Antibody replacements against a DUF4433 domain-containing protein

The site on this DUF4433 domain-containing protein from Planococcaceae posed a mixed chemical problem. Acidic and uncharged polar side chains, which need partners when they lose water, lay beside proline, leucine and tyrosine surfaces that suit nonpolar packing. An antibody Fv had to accommodate both. All structures and binding outcomes here were computed, not measured.

Target sequence: MALRNTLYQDIANPRIQERRSTTSIPLAPHGSLHEYVPFYFAARSPMLYSVLHNGTNQEEMVYLVTDTETIDQSGVPYLFTDGHAIMVISEFYSDLTELNKIDWPLMEDPFWKDTEEDPDRKRRRQAEFLVHKKVPIQLFTGFAVINQLAKDRVEELLKNHQVNKPVGIRRHFYYK

Starting Fv: VH: EVQLVESGGGLVQPGGSLRLSCAASGYTFSTDSIHWVRQAPGKGLEWIGGILARAGFIIFSPKFKGRFTISADTSKNTAYLQMNSLRAEDTAVYYCARSESRALLAYWGQGTLVTVSS VL: DIQMTQSPSSLSASVGDRVTITCRASSSEGVASVHWYQQKPGKAPKLLIYSTNKLESGVPSRFSGSRSGTDFTLTISSLQPEDFATYYCQQTYGLTTFGQGTKVEIK

The two are predicted to dock like this:
């Protein structure tokens, strides 16, 4: 089974942490959801859409990019879900052979809103890959930004921390 | 066929340094992690640390952080364990092992003996 | 960090005996599964069981693994002459650790 394994995390969403602090994780290593570093399986998330409507500038949004294979090969502990992890009906998995539980066609779809025919699309689009505690910066394969100004800022930060990872401009990861 | 061959072991005095090598063949070196595990005579297995070379990612057991360093040269398909300030309790057989996933050590080298003695 | 306490440290058994080795995790949090290794004198460890209960290719079906709470168990249903060895468990969440080993000797 050939599965997509690219993972995306944006940086600018502090308000979700409160709801995640009260969500218990049913598989080892357990704990609460806020102890995990979340990634989405696709860019242009419902969360990014919501944040933009609350006034956040996309120039301030940086994608941290990795993939499931890199995380797995590193040995850092992780879980993943078939939908938004705070939703009761979302299932948790710990074995990458279960990546077929992710709705990959929906991850590639530019439109993720619920419909009358499928009222569960938003939940599934927000499937999460969850790394316990922290992700060492070396495990990111790259960074994505909307424009050159953002690229210059991120490259300066990476240089100051002696991180040699690529920064790419990826306008299609953002809303128009 | 996957092969791992450790080298660089031998006799060293307390306070000395030694660099062990783990030469890998039969697979794409940069796609898997390499781990160092030691075993003192008559004792159990003790994990030292690991490296995922393609990511530049290194992790250590807290016991060894500071005295031991792990590195790799992907052009030579070789991982290294640099051991400094060696003590008598560091006397052991040192293994390297390859993990494709979750530190599962499916492939092991034959080991190289390090003896720390006056 | 999670400590794995392996018991017994040694045992004597006869060919044909059922043998059970246990690794206990210091906490149920963090440990989803363990791996089991066999080691004969002068040889590198060999993987037997991964992810608690999955047999590595080429490992006889008399070996099995299971879990109950913080206890992980390796079972050899009918001990054979080639099974006299030392056995180790390994947990791999975060920093990996081994149990101290269980030596299985002929009675």
């Amino acid at each position: 089974m050939a599965l997509r394994n690219t993972l995306y995390q944006d940086i600018a969403n502090p308000r979700i942490q409160e709801r995640r602090s009260t969500t218990s994780i049913p598989l080892a290593p357990h704990g609460s959801l806020h102890e995990y570093v979340p990634f989405y399986f696709a860019a242009r998330s419902p969360m990014l859409y919501s944040v933009l409507h609350n006034g956040t500038n996309q120039e301030e949004m940086v994608y941290l990019v990795t993939d499931t294979e890199t995380i797995d090969q590193s040995g850092v502990p992780y879980l993943f879900t078939d939908g938004h992890a705070i939703m009761v009906i979302s299932e948790f998995y710990s074995d990458l052979t279960e990546l077929n539980k992710i709705d990959w066609p929906l991850m590639e779809d530019p439109f993720w809103k619920d419909t009358e025919e499928d009222p569960d699309r938003k939940r599934r689009r927000q499937a999460e890959f969850l790394v316990h505690k922290k992700v060492p910066i070396q495990l990111f394969t790259g960074f994505a930004v909307i424009n050159q100004l953002a690229k210059d800022r991120v490259e300066e930060l990476l240089k100051n921390h002696q991180v040699n990872k690529p920064v790419g401009i990826r306008r299609h990861f953002y809303y128009k | 066929e996957v092969q791992l061959v450790e080298s660089g072991g031998g006799l060293v005095q307390p306070g000395g340094s030694l660099r062990l090598s783990c030469a890998a063949s039969g697979y794409t070196f940069s796609t898997d992690s390499i781990h160092w595990v030691r075993q003192a005579p008559g004792k159990g297995l003790e994990w030292i640390g690991g490296i995922l070379a393609r990511a530049g990612f290194i992790i250590f057991s807290p016991k060894f952080k500071g005295r031991f360093t792990i590195s790799a040269d992907t052009s030579k398909n070789t991982a290294y364990l640099q051991m400094n300030s060696l003590r008598a309790e560091d006397t052991a057989v040192y293994y390297c092992a390859r993990s494709e996933s979750r530190a599962l050590l499916a492939y092991w080298g034959q080991g190289t003996l390090v003896t720390v003695s006056s | 960090d999670i400590q794995m306490t392996q018991s017994p440290s040694s045992l004597s058994a006869s060919v044909g005996d059922r043998v059970t080795i246990t690794c206990r995790a210091s906490s149920s949090e963090g440990v989803a599964s363990v791996h089991w290794y066999q080691q004969k004198p002068g040889k590198a460890p060999k993987l037997l069981i991964y992810s608690t209960n999955k047999l590595e290719s080429g490992v006889p079906s008399r070996f099995s693994g299971s879990r109950s709470g913080t206890d992980f168990t390796l079972t050899i249903s009918s001990l054979q002459p080639e099974d006299f060895a030392t056995y180790y468990c390994q947990q791999t969440y975060g920093l990996t650790t081994f149990g101290q080993g269980t030596k299985v000797e002929i009675k």

Numbering runs sequentially along each chain. Antibody residues are labelled heavy-chain or light-chain, and all others belong to the target. Each mutant was built on and compared with the working design, the best one up to that point.

Mutant 1. Heavy-chain F57A with light-chain G30V was predicted to be severely damaging. The phenylalanine, in CDR-H2, had rested against S74, P136, Q138 and L139, whereas the CDR-L1 glycine only grazed P29. No reliable complex emerged. Removing the ring probably uncovered a largely nonpolar patch, although the valine may have contributed.

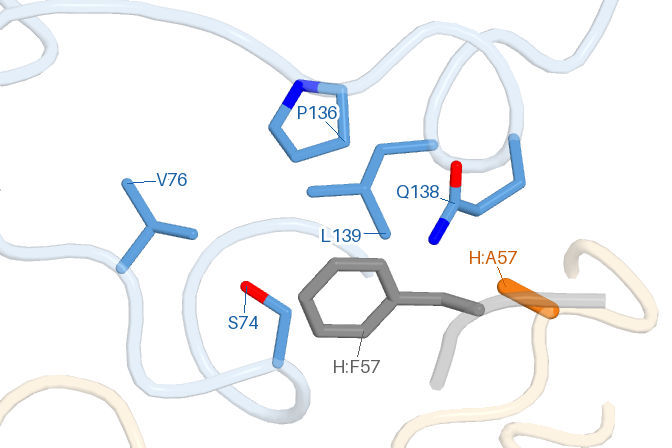
Heavy-chain F57A near S74, P136, Q138 and L139, with the old side chain gray, the new one orange and target residues blue. Throughout, dashed lines are the polar contacts of just the one model drawn; the text follows the consensus of the predictions, so the two can differ.

Mutant 2. With heavy-chain S33Y and light-chain E29R, the modelled interaction got much weaker. The CDR-H1 serine had hydrogen-bonded to the Q73 backbone, while the glutamate just brushed P29 and H30. The mutant's placement was uncertain. Tyrosine may have been too large for such a close approach, but the charge reversal was not tested separately.

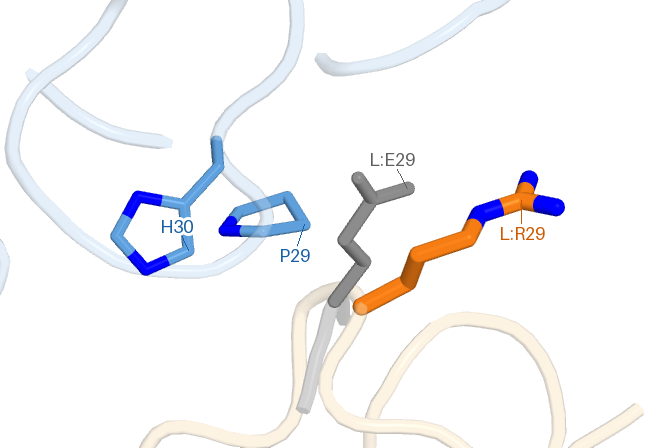
Light-chain E29R beside P29 and H30, overlaid on the earlier pose.

Mutant 3. Heavy-chain A55G alone was predicted to be highly damaging. This CDR-H2 alanine had bonded to K165 through its backbone, and the mutant had no dependable pose. Glycine keeps those backbone atoms, so the contact does not explain the loss. Extra loop flexibility is one possibility.

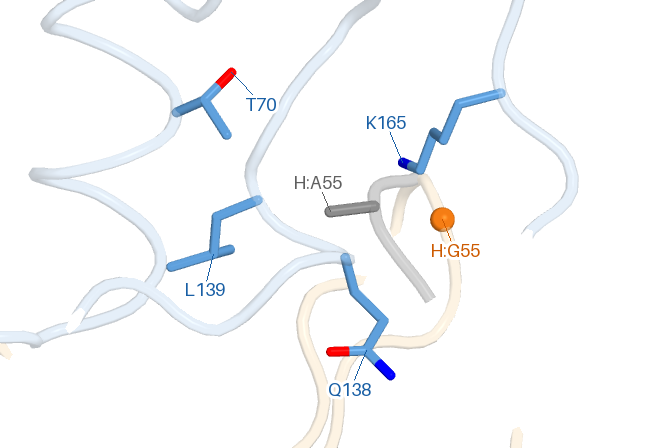
Heavy-chain A55G near T70, Q138, L139 and K165, overlaid on the earlier pose.

Mutant 4. Combining heavy-chain E100G and R102L in CDR-H3 made the modelled interaction far weaker. The glutamate had only skimmed D72 and Q73. The arginine had held D72 through a salt bridge and a backbone hydrogen bond, packed against Y78, and hydrogen-bonded to Y78 and the S94 backbone. Docking became unreliable. Leucine cannot supply polar side-chain bonds, and glycine may also have loosened the loop.

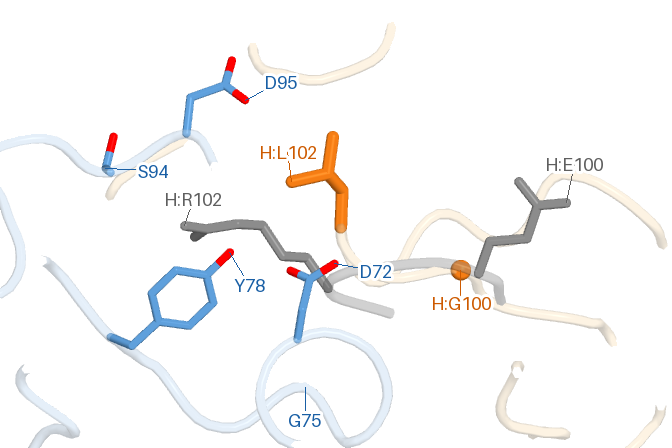
Heavy-chain R102L and E100G with D72, Y78, S94 and D95, overlaid on the earlier pose.

Mutant 5. Heavy-chain S33R plus R102Y was also predicted to be very damaging. It replaced both the small partner of the Q73 backbone and the cation reaching D72, Y78 and S94, leaving no convincing pose. Crowding at the first position or lost charge at the second could have been responsible.

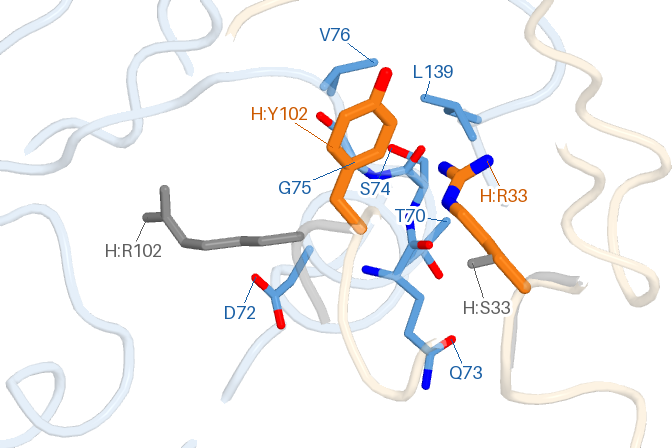
Heavy-chain R102Y and S33R around D72, Q73 and S74, overlaid on the earlier pose.

Mutant 6. The modelled interaction weakened sharply with heavy-chain R54K and light-chain Y93V. The CDR-H2 arginine had lain against T70 and hydrogen-bonded to T70 and Q73, while the CDR-L3 tyrosine covered P29 and P77. The complex could not be placed with confidence. Lysine offers fewer hydrogen-bond donors and valine less packing surface, so either might have mattered.

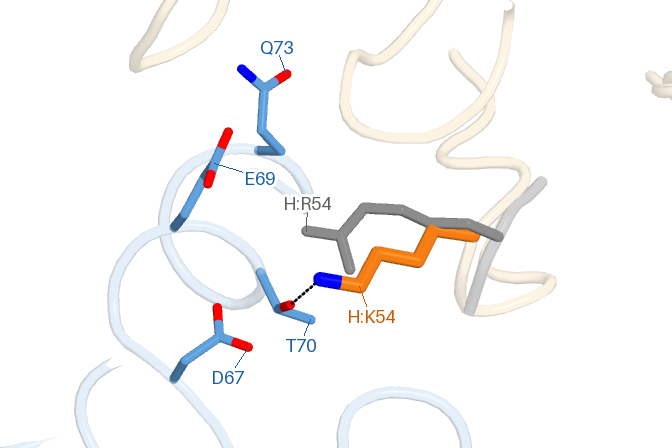
Heavy-chain R54K near D67, E69, T70 and Q73.

Mutant 7. On its own, heavy-chain F57H was predicted to be strongly damaging. No trustworthy arrangement replaced the packing against S74, P136, Q138 and L139. Histidine is aromatic but smaller and more polar, which suggests that this patch needed a broader, more hydrophobic ring.

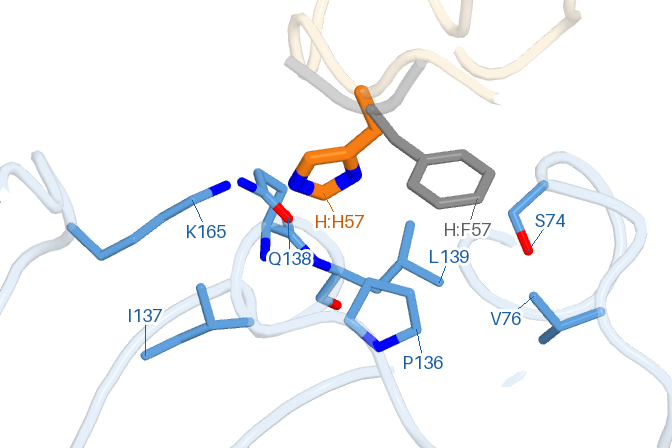
Heavy-chain F57H with S74, P136, Q138 and L139, overlaid on the earlier pose.

Mutant 8. Heavy-chain S101P with light-chain A32P gave a weaker modelled interaction, though the drop was less severe. The CDR-H3 proline gave up serine's hydrogen bond to D72, while the CDR-L1 proline turned a glancing contact with A28 into packing on A28 and P29. Q73 gained bonds to heavy-chain S33 and S99 but lost those to heavy-chain T31 and R54, and the heavy-chain A55 bond to K165 disappeared. The gains apparently did not cover the losses.

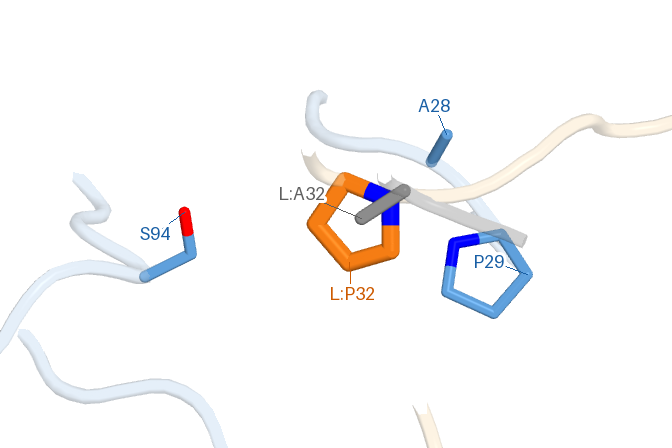
Light-chain A32P beside A28, P29 and S94.

Mutant 9. Heavy-chain A103L together with light-chain Y93R was predicted to be badly damaging. The CDR-H3 alanine had made no lasting target contact, whereas the tyrosine had lain across P29 and P77. No credible pose remained. Arginine was plausibly a poor substitute against two proline rings, although the larger leucine could have disturbed its own loop.

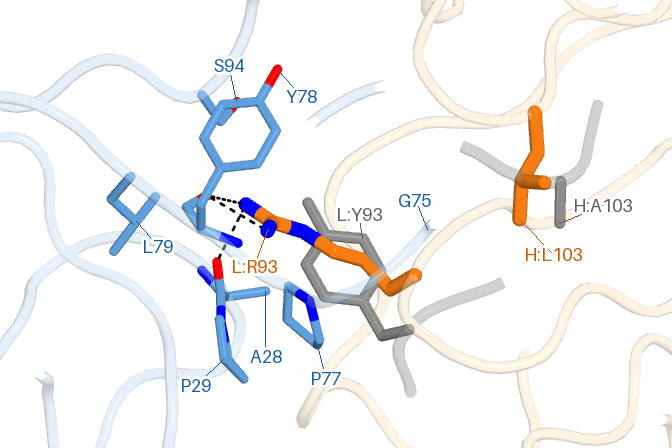
Light-chain Y93R and heavy-chain A103L with P29, P77, Y78 and S94.

Mutant 10. Heavy-chain R102K was predicted to be advantageous and entered the working design. Lysine kept the backbone bond with D72, the packing against Y78 and the bond to the S94 backbone, but lost the D72 salt bridge and the Y78 hydrogen bond. The contacts alone do not explain the gain. A slimmer cation may simply have fitted better.

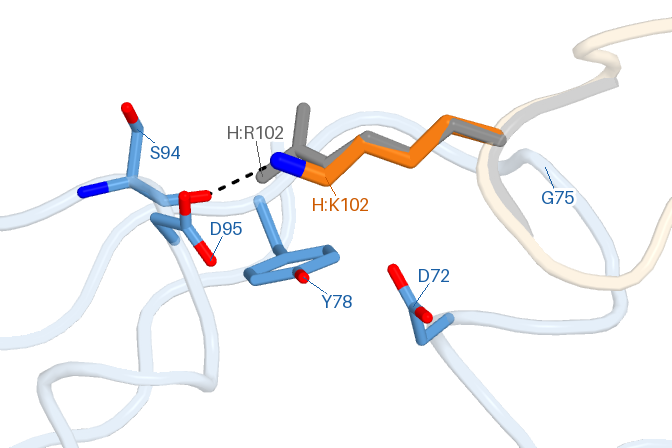
Heavy-chain R102K among D72, Y78, S94 and D95.

Mutant 11. The modelled interaction got much weaker with heavy-chain L52Y. This CDR-H2 leucine had nestled against Q73 and S74, and the tyrosine version found no well-defined pose. A longer, rigid side chain probably did not fit so near the target helix.

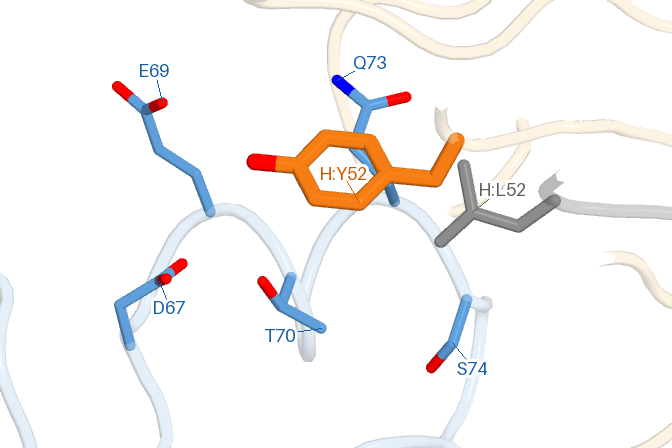
Heavy-chain L52Y near T70, Q73 and S74.

Mutant 12. Heavy-chain R54Q was predicted to be severely damaging. Arginine had packed against T70 and bonded to T70 and Q73, whereas glutamine made no persistent target contact. Its shorter reach and lack of charge near the acidic D67 and E69 may both have counted.

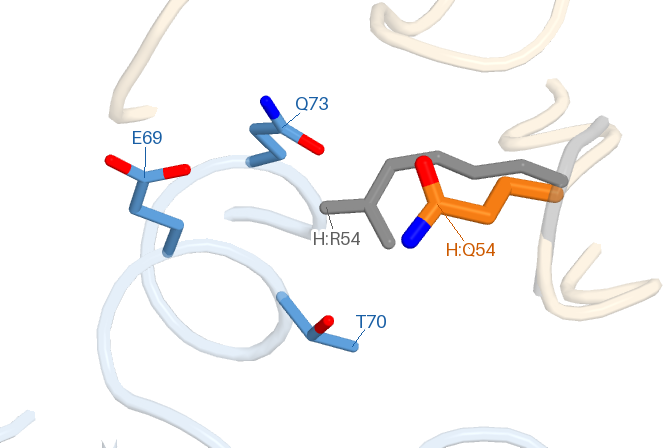
Heavy-chain R54Q beside E69, T70 and Q73.

Mutant 13. With heavy-chain F57Y and light-chain G30Y, the modelled interaction got stronger, and both replacements were kept. Heavy-chain Y57 preserved the packing on S74, P136 and L139 and recovered Q138, which phenylalanine no longer engaged in the working design. Light-chain Y30 packed against P29, replacing a backbone hydrogen bond that glycine had by then formed. Aromatic rings suit proline surfaces, but neither replacement could be credited individually.

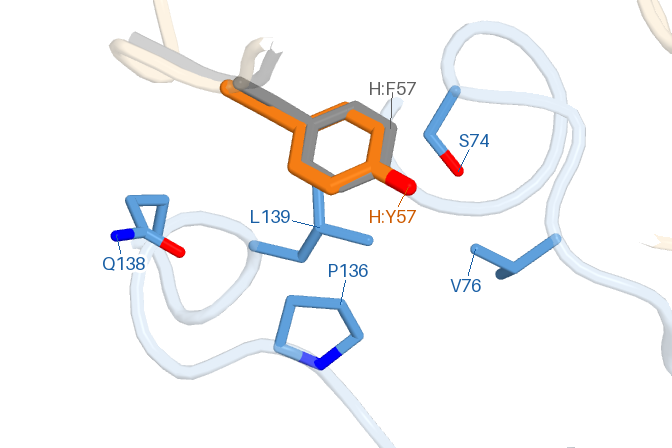
Heavy-chain F57Y against S74, P136, Q138 and L139.

Mutant 14. Heavy-chain L52R with R54Y made the modelled interaction far weaker. Leucine's packing on Q73 and S74 and arginine's bonds to T70 and Q73 gave way to an unresolved pose. Moving the positive charge along CDR-H2 apparently could not preserve the fit, though the two effects were inseparable.

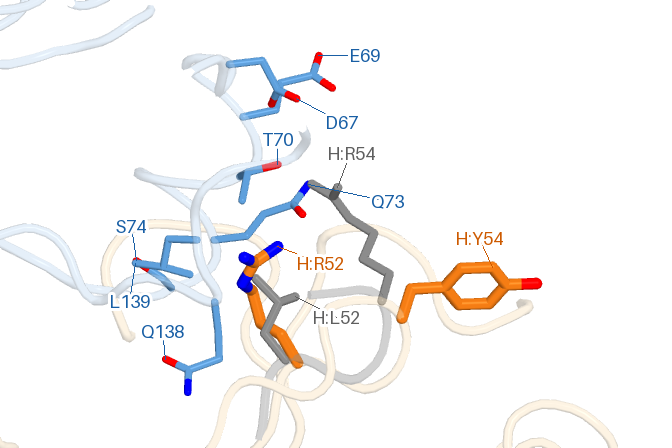
Heavy-chain L52R and R54Y near T70, Q73 and S74, overlaid on the earlier pose.

Mutant 15. Heavy-chain D32Y plus S99A was predicted to be advantageous, and both were carried forward. Neither original residue had held a steady target contact. Now the CDR-H1 tyrosine packed against Q73, and the CDR-H3 alanine bonded to it through its backbone. Heavy-chain S33 gained bonds to Q73 while heavy-chain T31 lost its own. Heavy-chain L52 shifted from S74 to T70, where heavy-chain R54 stopped packing. The pair seemed to enclose Q73 more completely.

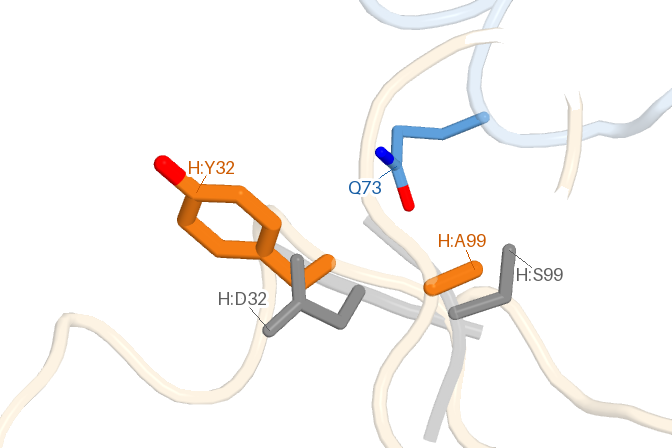
Heavy-chain D32Y and S99A around Q73.

Mutant 15 was the best overall, with a confidently modelled interface and much stronger predicted binding than the start. It carried heavy-chain D32Y, F57Y, S99A and R102K, plus light-chain G30Y.

Final Fv: VH: EVQLVESGGGLVQPGGSLRLSCAASGYTFSTYSIHWVRQAPGKGLEWIGGILARAGYIIFSPKFKGRFTISADTSKNTAYLQMNSLRAEDTAVYYCARAESKALLAYWGQGTLVTVSS VL: DIQMTQSPSSLSASVGDRVTITCRASSSEYVASVHWYQQKPGKAPKLLIYSTNKLESGVPSRFSGSRSGTDFTLTISSLQPEDFATYYCQQTYGLTTFGQGTKVEIK

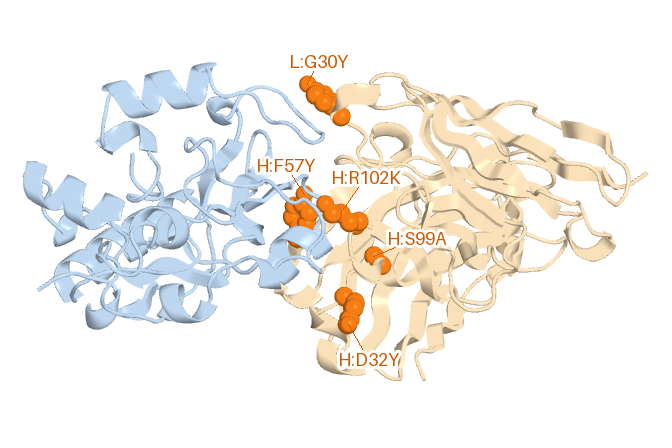
The final complex, with the target pale blue, the antibody pale orange and the changed side chains as orange spheres.

The predictions favored surrounding Q73 with heavy-chain Y32, a small polar S33, a compact L52 and the backbones of heavy-chain A99 and E100. Next to it, they favored heavy-chain S101 bonding to D72, and lysine at heavy-chain 102 reaching Y78 and S94. Heavy-chain R54, which ended up paired with D67, and A55, bonded to K165, were best left alone. Light-chain K54 paired with D95 but was never varied.

The nonpolar patches favored broad rings: tyrosine or phenylalanine at heavy-chain 57 over P136 and L139, and light-chain Y30 and Y93 around P29 and H132, with the latter tyrosine also covering P77. The clearest things to avoid were tyrosine at heavy-chain 52, glutamine at 54, glycine at 55 and histidine at 57. Paired replacements argued less directly against bulk at heavy-chain 33, proline at 101, an uncharged residue at 102 and loss of the light-chain Y93 ring.